The target was a phage related protein from Anoxybacillus.

Target sequence: MQIGEKQIGLKATPLALLYYKQAFNSDLIGDMMKMQSLADDPSTFDSVLLLQIAWAMAKAHEGVGKPFPDFTTWVAELDSFDFSDTTVMGAIMDEATDGFFRRSGRNGGNTK

Starting binder sequence: SNFEALLIVAGFVFGALRALFELDEERVKKAYKRAMKKVKDDPEARRMAERYYRKFMRILKELEQ

In silico complex, binder last:
Amino acid sequence: MQIGEKQIGLKATPLALLYYKQAFNSDLIGDMMKMQSLADDPSTFDSVLLLQIAWAMAKAHEGVGKPFPDFTTWVAELDSFDFSDTTVMGAIMDEATDGFFRRSGRNGGNTK
Amino acid sequence: SNFEALLIVAGFVFGALRALFELDEERVKKAYKRAMKKVKDDPEARRMAERYYRKFMRILKELEQ
């Protein structure tokens, strides 16, 4: 996904769950599911929660052992983050759906 | 496209993800119908919700195999 001029990769993997727990002392899947309240009450929107999920997925995309900024530093580099842009919210929804259910009966023979 | 309409679709998607973890197809269908009613006047939000609904139905079919 692209935010401003930055190209940011996202991965919804067990590594993202670990990074989220380490940084925020919370469960990514549990916090993500709380956003279901938006369907009935959009005023429950938590933009920082969305950024925290994106950060964990972006760190997981880079992989283990790669330098990656902490959450505050990462957010400070997002000069004009527009949450009304469907690209950002859409990218998180796509990756959460595809990443967490990717192995539901599909051939997992791709070793790469 | 209305920001509130996009948030309503996001709420549907994340609620449906919870329903998928529980293999609750009826809950996914109910959530979809409610969201589509709330965003009836926003074509982009409606297309987005329909796209995710189709994905969820495919996932449920695969999980039941």

All structures, and all gains and losses in binding, were computed rather than measured.

Trial 1 applied K38Y+I59L to the starting binder. K38 had formed a salt bridge with target D40 and a hydrogen bond to the target's A39 backbone, while I59 lay against target F101. The pair was predicted to lose on binding and was dropped. L59 kept its contact, but Y38 only grazed target A39, so the missing charge pair and hydrogen bond were the likelier cost.

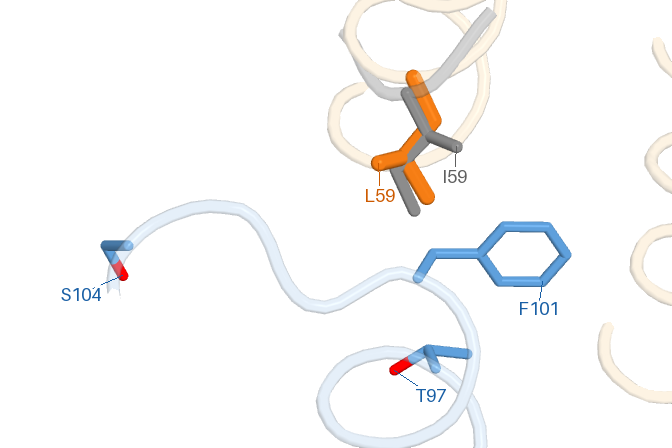
I59L is shown near target T97, F101 and S104, with the old side chain gray, the new one orange and target residues blue. The close-ups each come from a single predicted structure, whose polar contacts are dashed; the discussion ignores those that don't recur across predictions.

Trial 2 introduced V13F+R51K+Y52P. V13 had touched target M93, R51 had paired with target D94, and Y52 had contacted both, with hydrogen bonds to target G90 and D94. The mutations left a weaker predicted binder. F13 additionally reached target A96 and K51 kept the salt bridge, but P52 made no lasting contact. Proline probably cost both the tyrosine's interactions and some stability in the third helix.

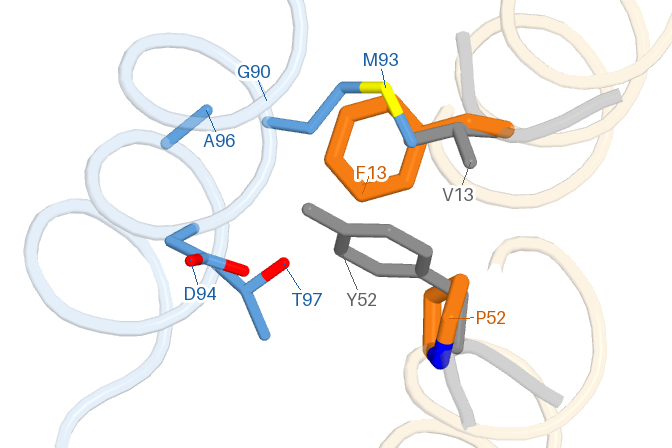
Y52P and V13F appear with target G90, M93, D94, A96 and T97.

Trial 3 tested F3I+I8L+K38N. F3 had rested on target F45, F83 and S84, I8 on target P42, and K38 had engaged target A39 and D40. Computed affinity declined from the starting design. L8 added target A39, but I3 retained only target S84 and N38 made no salt bridge. The lost aromatic packing and charge pairing may both have contributed.

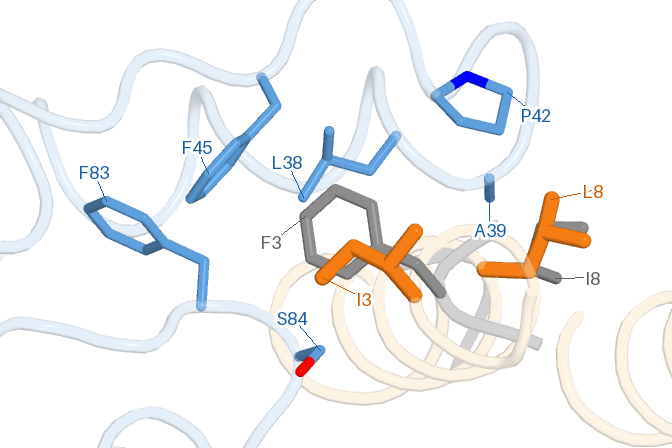
I8L and F3I are drawn with target A39, P42, F45, F83 and S84.

Trial 4 combined L6Y+K55T+E62D. L6 had touched target T86, K55 had formed a salt bridge with target D98, and E62 had no persistent contact. For predicted binding, the set was beneficial, and it became the best design so far. Y6 hydrogen-bonded to the target backbone at T86 and G90 and lay against target T86, M89 and M93. A ring suited to methionines, tipped with a hydroxyl, plausibly outweighed the loss of the salt bridge and of binder Y52's bonds to the target backbone.

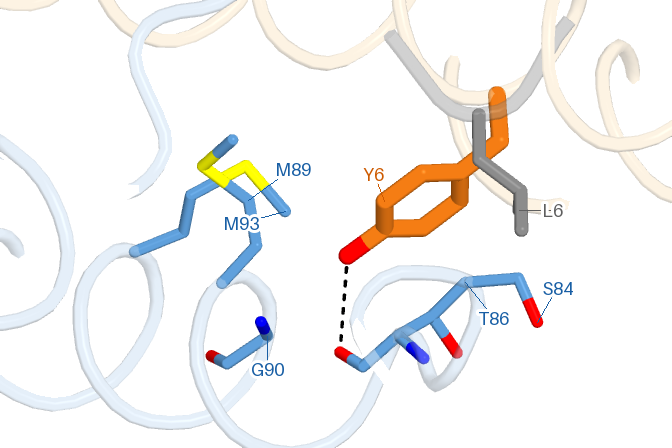
L6Y is shown beside target T86, M89, G90 and M93.

Trial 5 added F3E+A10L to that design, in which F3 touched target F45 and S84, and A10 touched target M89 and M93. The prediction was a large impairment. E3 lost target F45, a poor partner for a carboxylate. L10 reached target L38, but binder Y6 lost its contacts with target G90 and M93, suggesting that leucine crowded it.

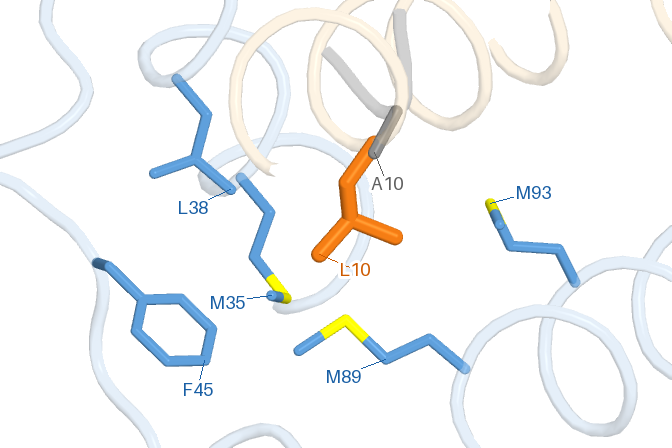
A10L appears among target M35, L38, F45, M89 and M93.

Trial 6 made Y6L+R18I+E26K. Y6 had bonded to the target backbone beside M89 and M93, R18 had touched target M33, and E26 had no stable partner on the target. Against the best design so far, the variant was expected to lose on binding. I18 still met target M33, whereas L6 kept only target T86, supporting the inference that tyrosine had driven the gain in trial 4.

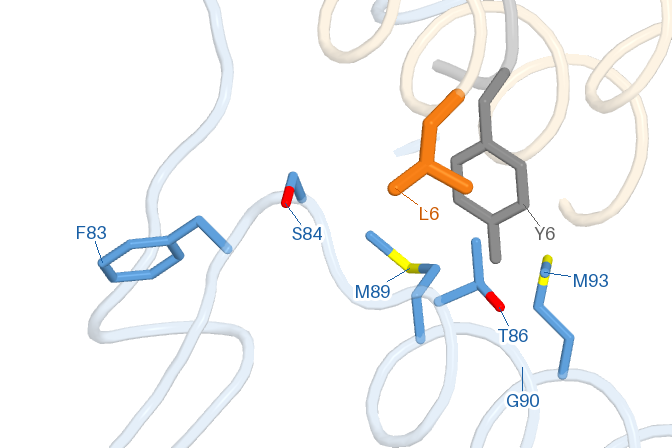
Y6L is drawn with target T86, M89, G90 and M93.

Trial 7 paired D42S+Y52R. D42, in a binder loop, had made no sustained contact, while Y52 had covered target M93 and hydrogen-bonded to target D94. The modelled binder was left much weaker. R52 formed a salt bridge with target D94, but both it and binder A10 lacked contact with target M93. A charge pair apparently could not replace a ring over the methionine.

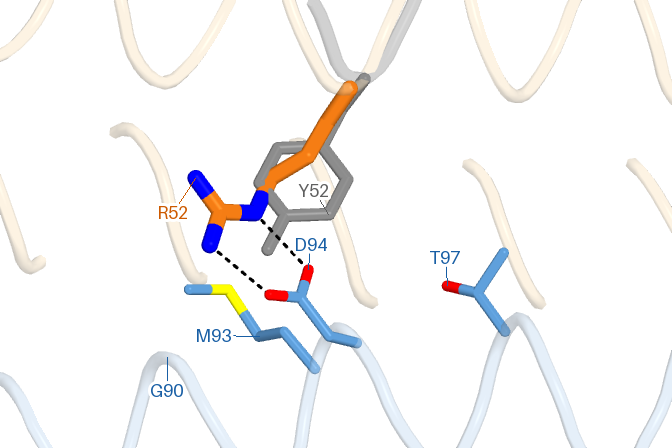
Y52R is shown with target G90, M93, D94 and T97.

Trial 8 placed F3Y+G11A+V13I in the first helix. F3 had contacted target F45 and S84, G11 had lightly brushed target M35, Q36, L38 and A39, and V13 had met target M93. Predicted affinity fell sharply. No reliable bound arrangement emerged, so contacts could not explain the decline, although added bulk at the close-lying glycine was one possibility.

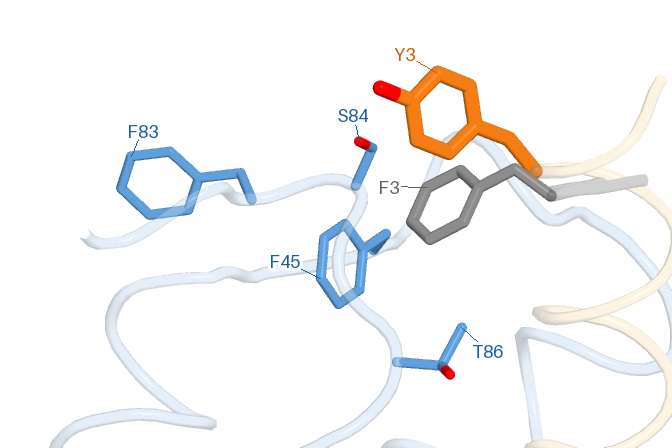
F3Y is overlaid on the earlier design's pose near target F45, F83, S84 and T86.

Trial 9 tested F12V+F21I. F12 had only skimmed target A39, whereas F21 had nestled among target I29, M33, F100 and F101. The pair was very harmful to computed binding. V12 still skimmed target A39, but I21 reached only target F101, and binder L17 lost target T97. Isoleucine was probably too short to span this hydrophobic patch.

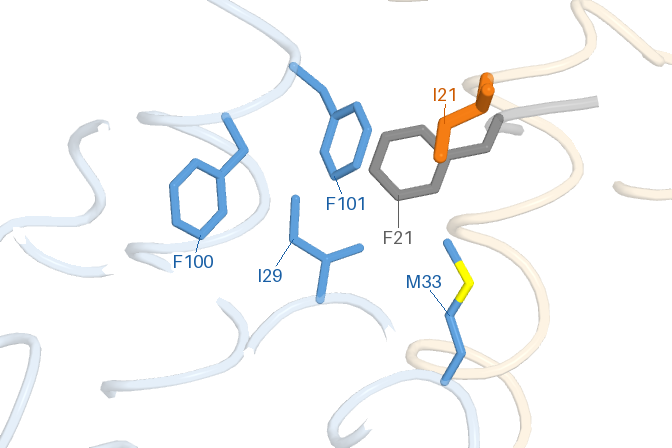
F21I appears with target I29, M33, F100 and F101.

Trial 10 introduced V13N+R18I+Y52D. V13 and Y52 had both touched target M93, Y52 had also bonded to target D94, and R18 had lain on target M33. A severe impairment was predicted, and the binder could not be placed with confidence. Polar groups around target M93, and a like charge near target D94, were plausible causes.

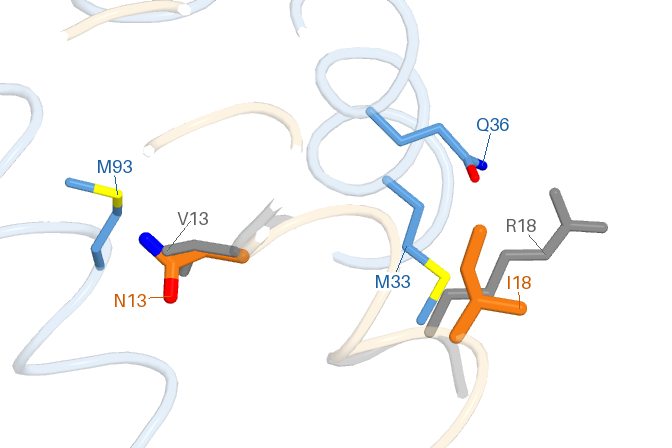
R18I and V13N are laid onto the earlier design's pose beside target M33, Q36 and M93.

Trial 11 made L7I+A10L. L7 had contacted target L38, P42 and F45, and A10 had faced target M89 and M93. Against the best design so far, the pair lost heavily on predicted binding. I7 kept the same partners and L10 added target L38, F45 and L50, yet binder Y6 lost its hydrogen bonds to the target backbone. As in trial 5, leucine seemed to gain packing at the tyrosine's expense.

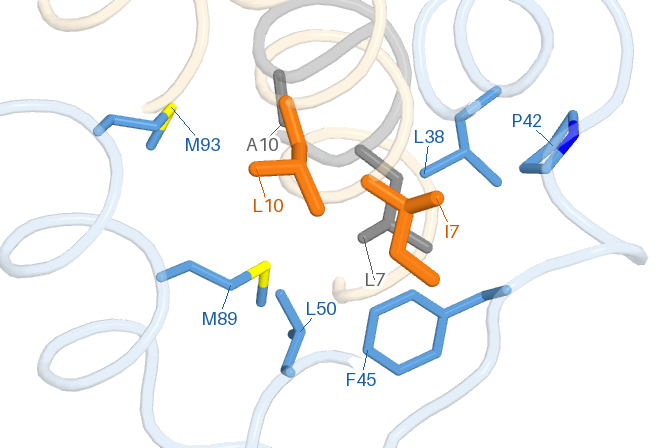
A10L and L7I are shown among target L38, P42, F45, L50, M89 and M93.

Trial 12 combined L7M+Y52N, replacing the leucine against target L38, P42 and F45 and the tyrosine against target M93 and D94. The resulting binder was computed to be weaker. M7 kept those contacts and added target M89, but N52 had no consistent contact and binder A10 lost target M93. Reduced coverage of that methionine again offered the likeliest explanation.

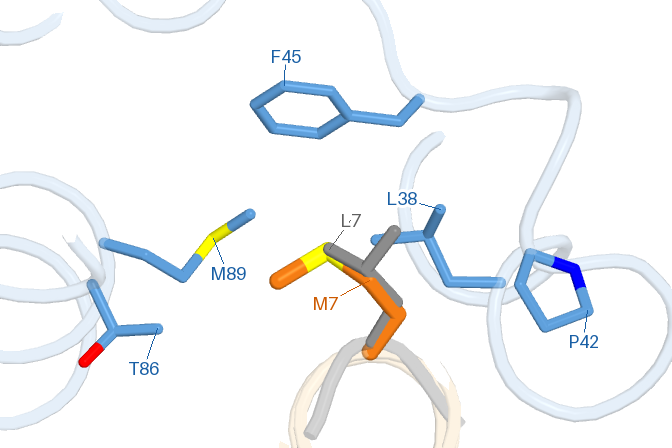
L7M is drawn with target L38, P42, F45, T86 and M89.

Trial 13 tested G11Q+F14Y. G11 had sat close to target M35, Q36, L38 and A39, and F14 among target M32, M35, M89, I92 and M93. Modelled affinity dropped steeply, and the binding geometry was uncertain. Glutamine may have lacked room, or the added hydroxyl may have been costly to bury in a methionine-rich pocket.

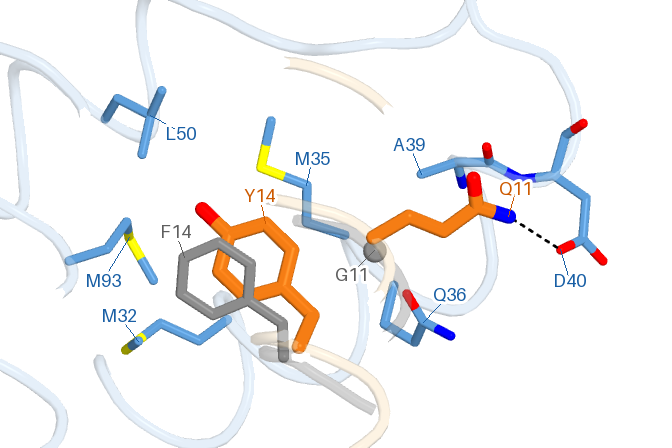
F14Y and G11Q appear with target M32, M35, Q36, A39 and M93.

Trial 14 applied V13N+Y52N to two residues that shared target M93, with Y52 also bonded to target D94. The mutations were strongly detrimental to predicted binding, and no dependable complex was obtained. As in trial 10, short polar side chains probably removed hydrophobic cover from the methionine, here without any added charge.

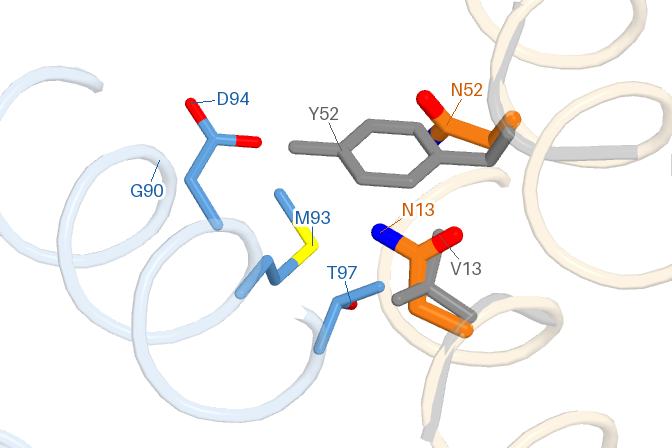
Y52N and V13N are superimposed on the earlier design's pose with target G90, M93, D94 and T97.

Trial 15 introduced E4V+G15Q. E4 had rested on target P42, and G15 had made only glancing contact with target Q36. An improvement was predicted, and the variant became the best design so far. V4 stayed on target P42, while Q15 lay along target Q36 and hydrogen-bonded to its backbone. Binder R18 also gained target Q36. The new bond, a nonpolar partner for proline and the removal of a helical glycine could each have helped.

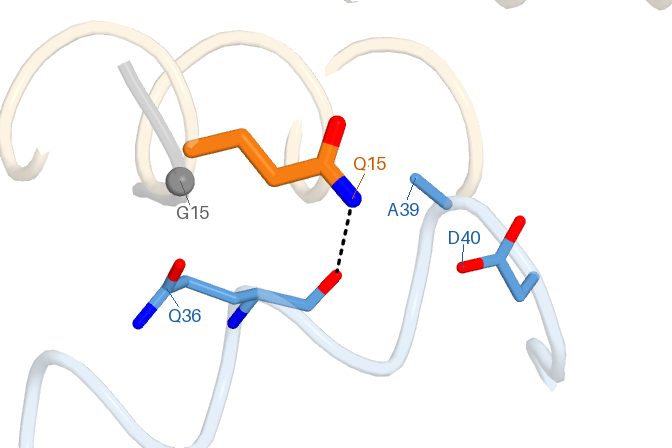
G15Q is shown beside target Q36, A39 and D40.

Trial 16 added F14D+R34K to the updated design. F14 had contacted target M32, M35, Q36, M89 and M93, and R34 had formed a salt bridge with target D40. The pair was expected to lose on binding by a wide margin, and its placement was unresolved. A carboxylate among methionines was a likelier cause than the charge-preserving R34K.

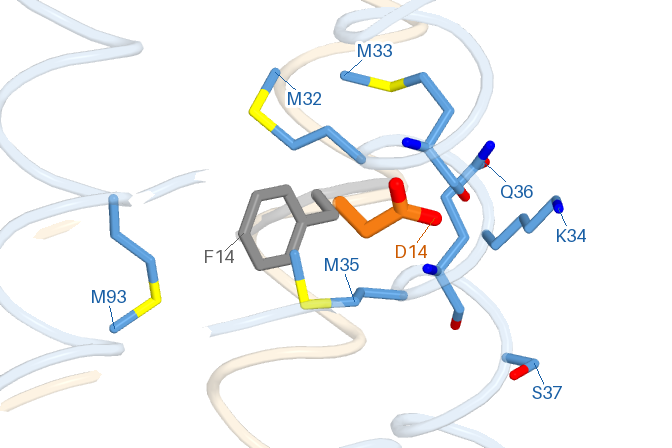
F14D is laid onto the earlier design's pose near target M32, M35, Q36 and M93.

Trial 17 made F3Y+G11A. F3 had touched target F45 and T86, and G11 had grazed target M35, Q36, L38 and A39. The mutations left a far weaker predicted binder. Y3 hydrogen-bonded to target D85 but left target F45. A11 pressed on target Q36, L38 and A39, while binder I8 lost target P42 and binder M48 lost target M93. Either the hydroxyl or the methyl group may have shifted the binder's seating.

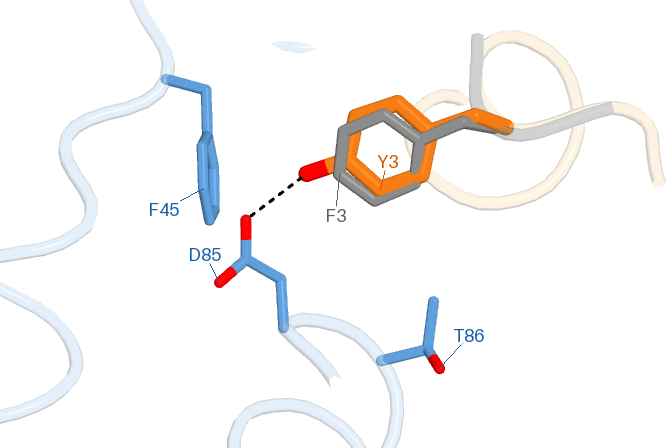
F3Y is drawn with target F45, D85 and T86.

The best design overall came from trial 15, carried E4V+L6Y+G15Q+K55T+E62D, and was predicted to bind far better than the start.

Final binder sequence: SNFVAYLIVAGFVFQALRALFELDEERVKKAYKRAMKKVKDDPEARRMAERYYRTFMRILKDLEQ

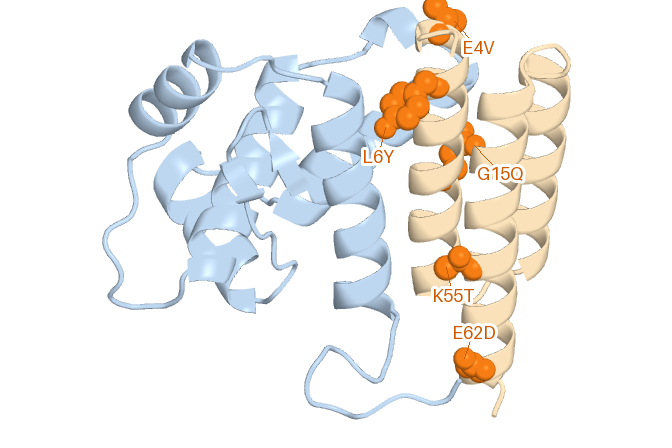
The whole final complex shows the target in pale blue and the binder in pale orange, with side chains that differ from the start as orange spheres.

Because mutations always came in groups, the preferences at single positions remained inferences. The predictions favored a hydrophobic face on the binder's first helix, with F14 among the target's methionines, F21 against target I29 and F101, F3 and L7 on target F45, and V13 on target M93. They favored binder side chains that both packed and hydrogen-bonded: Y6 at target T86 and G90, Q15 at target Q36, and Y52 at target M93 and D94. Designs fared better with binder K38 paired to target D40, and the best also kept the salt bridges of binder R34 and R51. The predictions argued against enlarging binder A10 or G11, replacing the binder's interfacial aromatic residues, or putting polar groups at binder positions 13 and 14.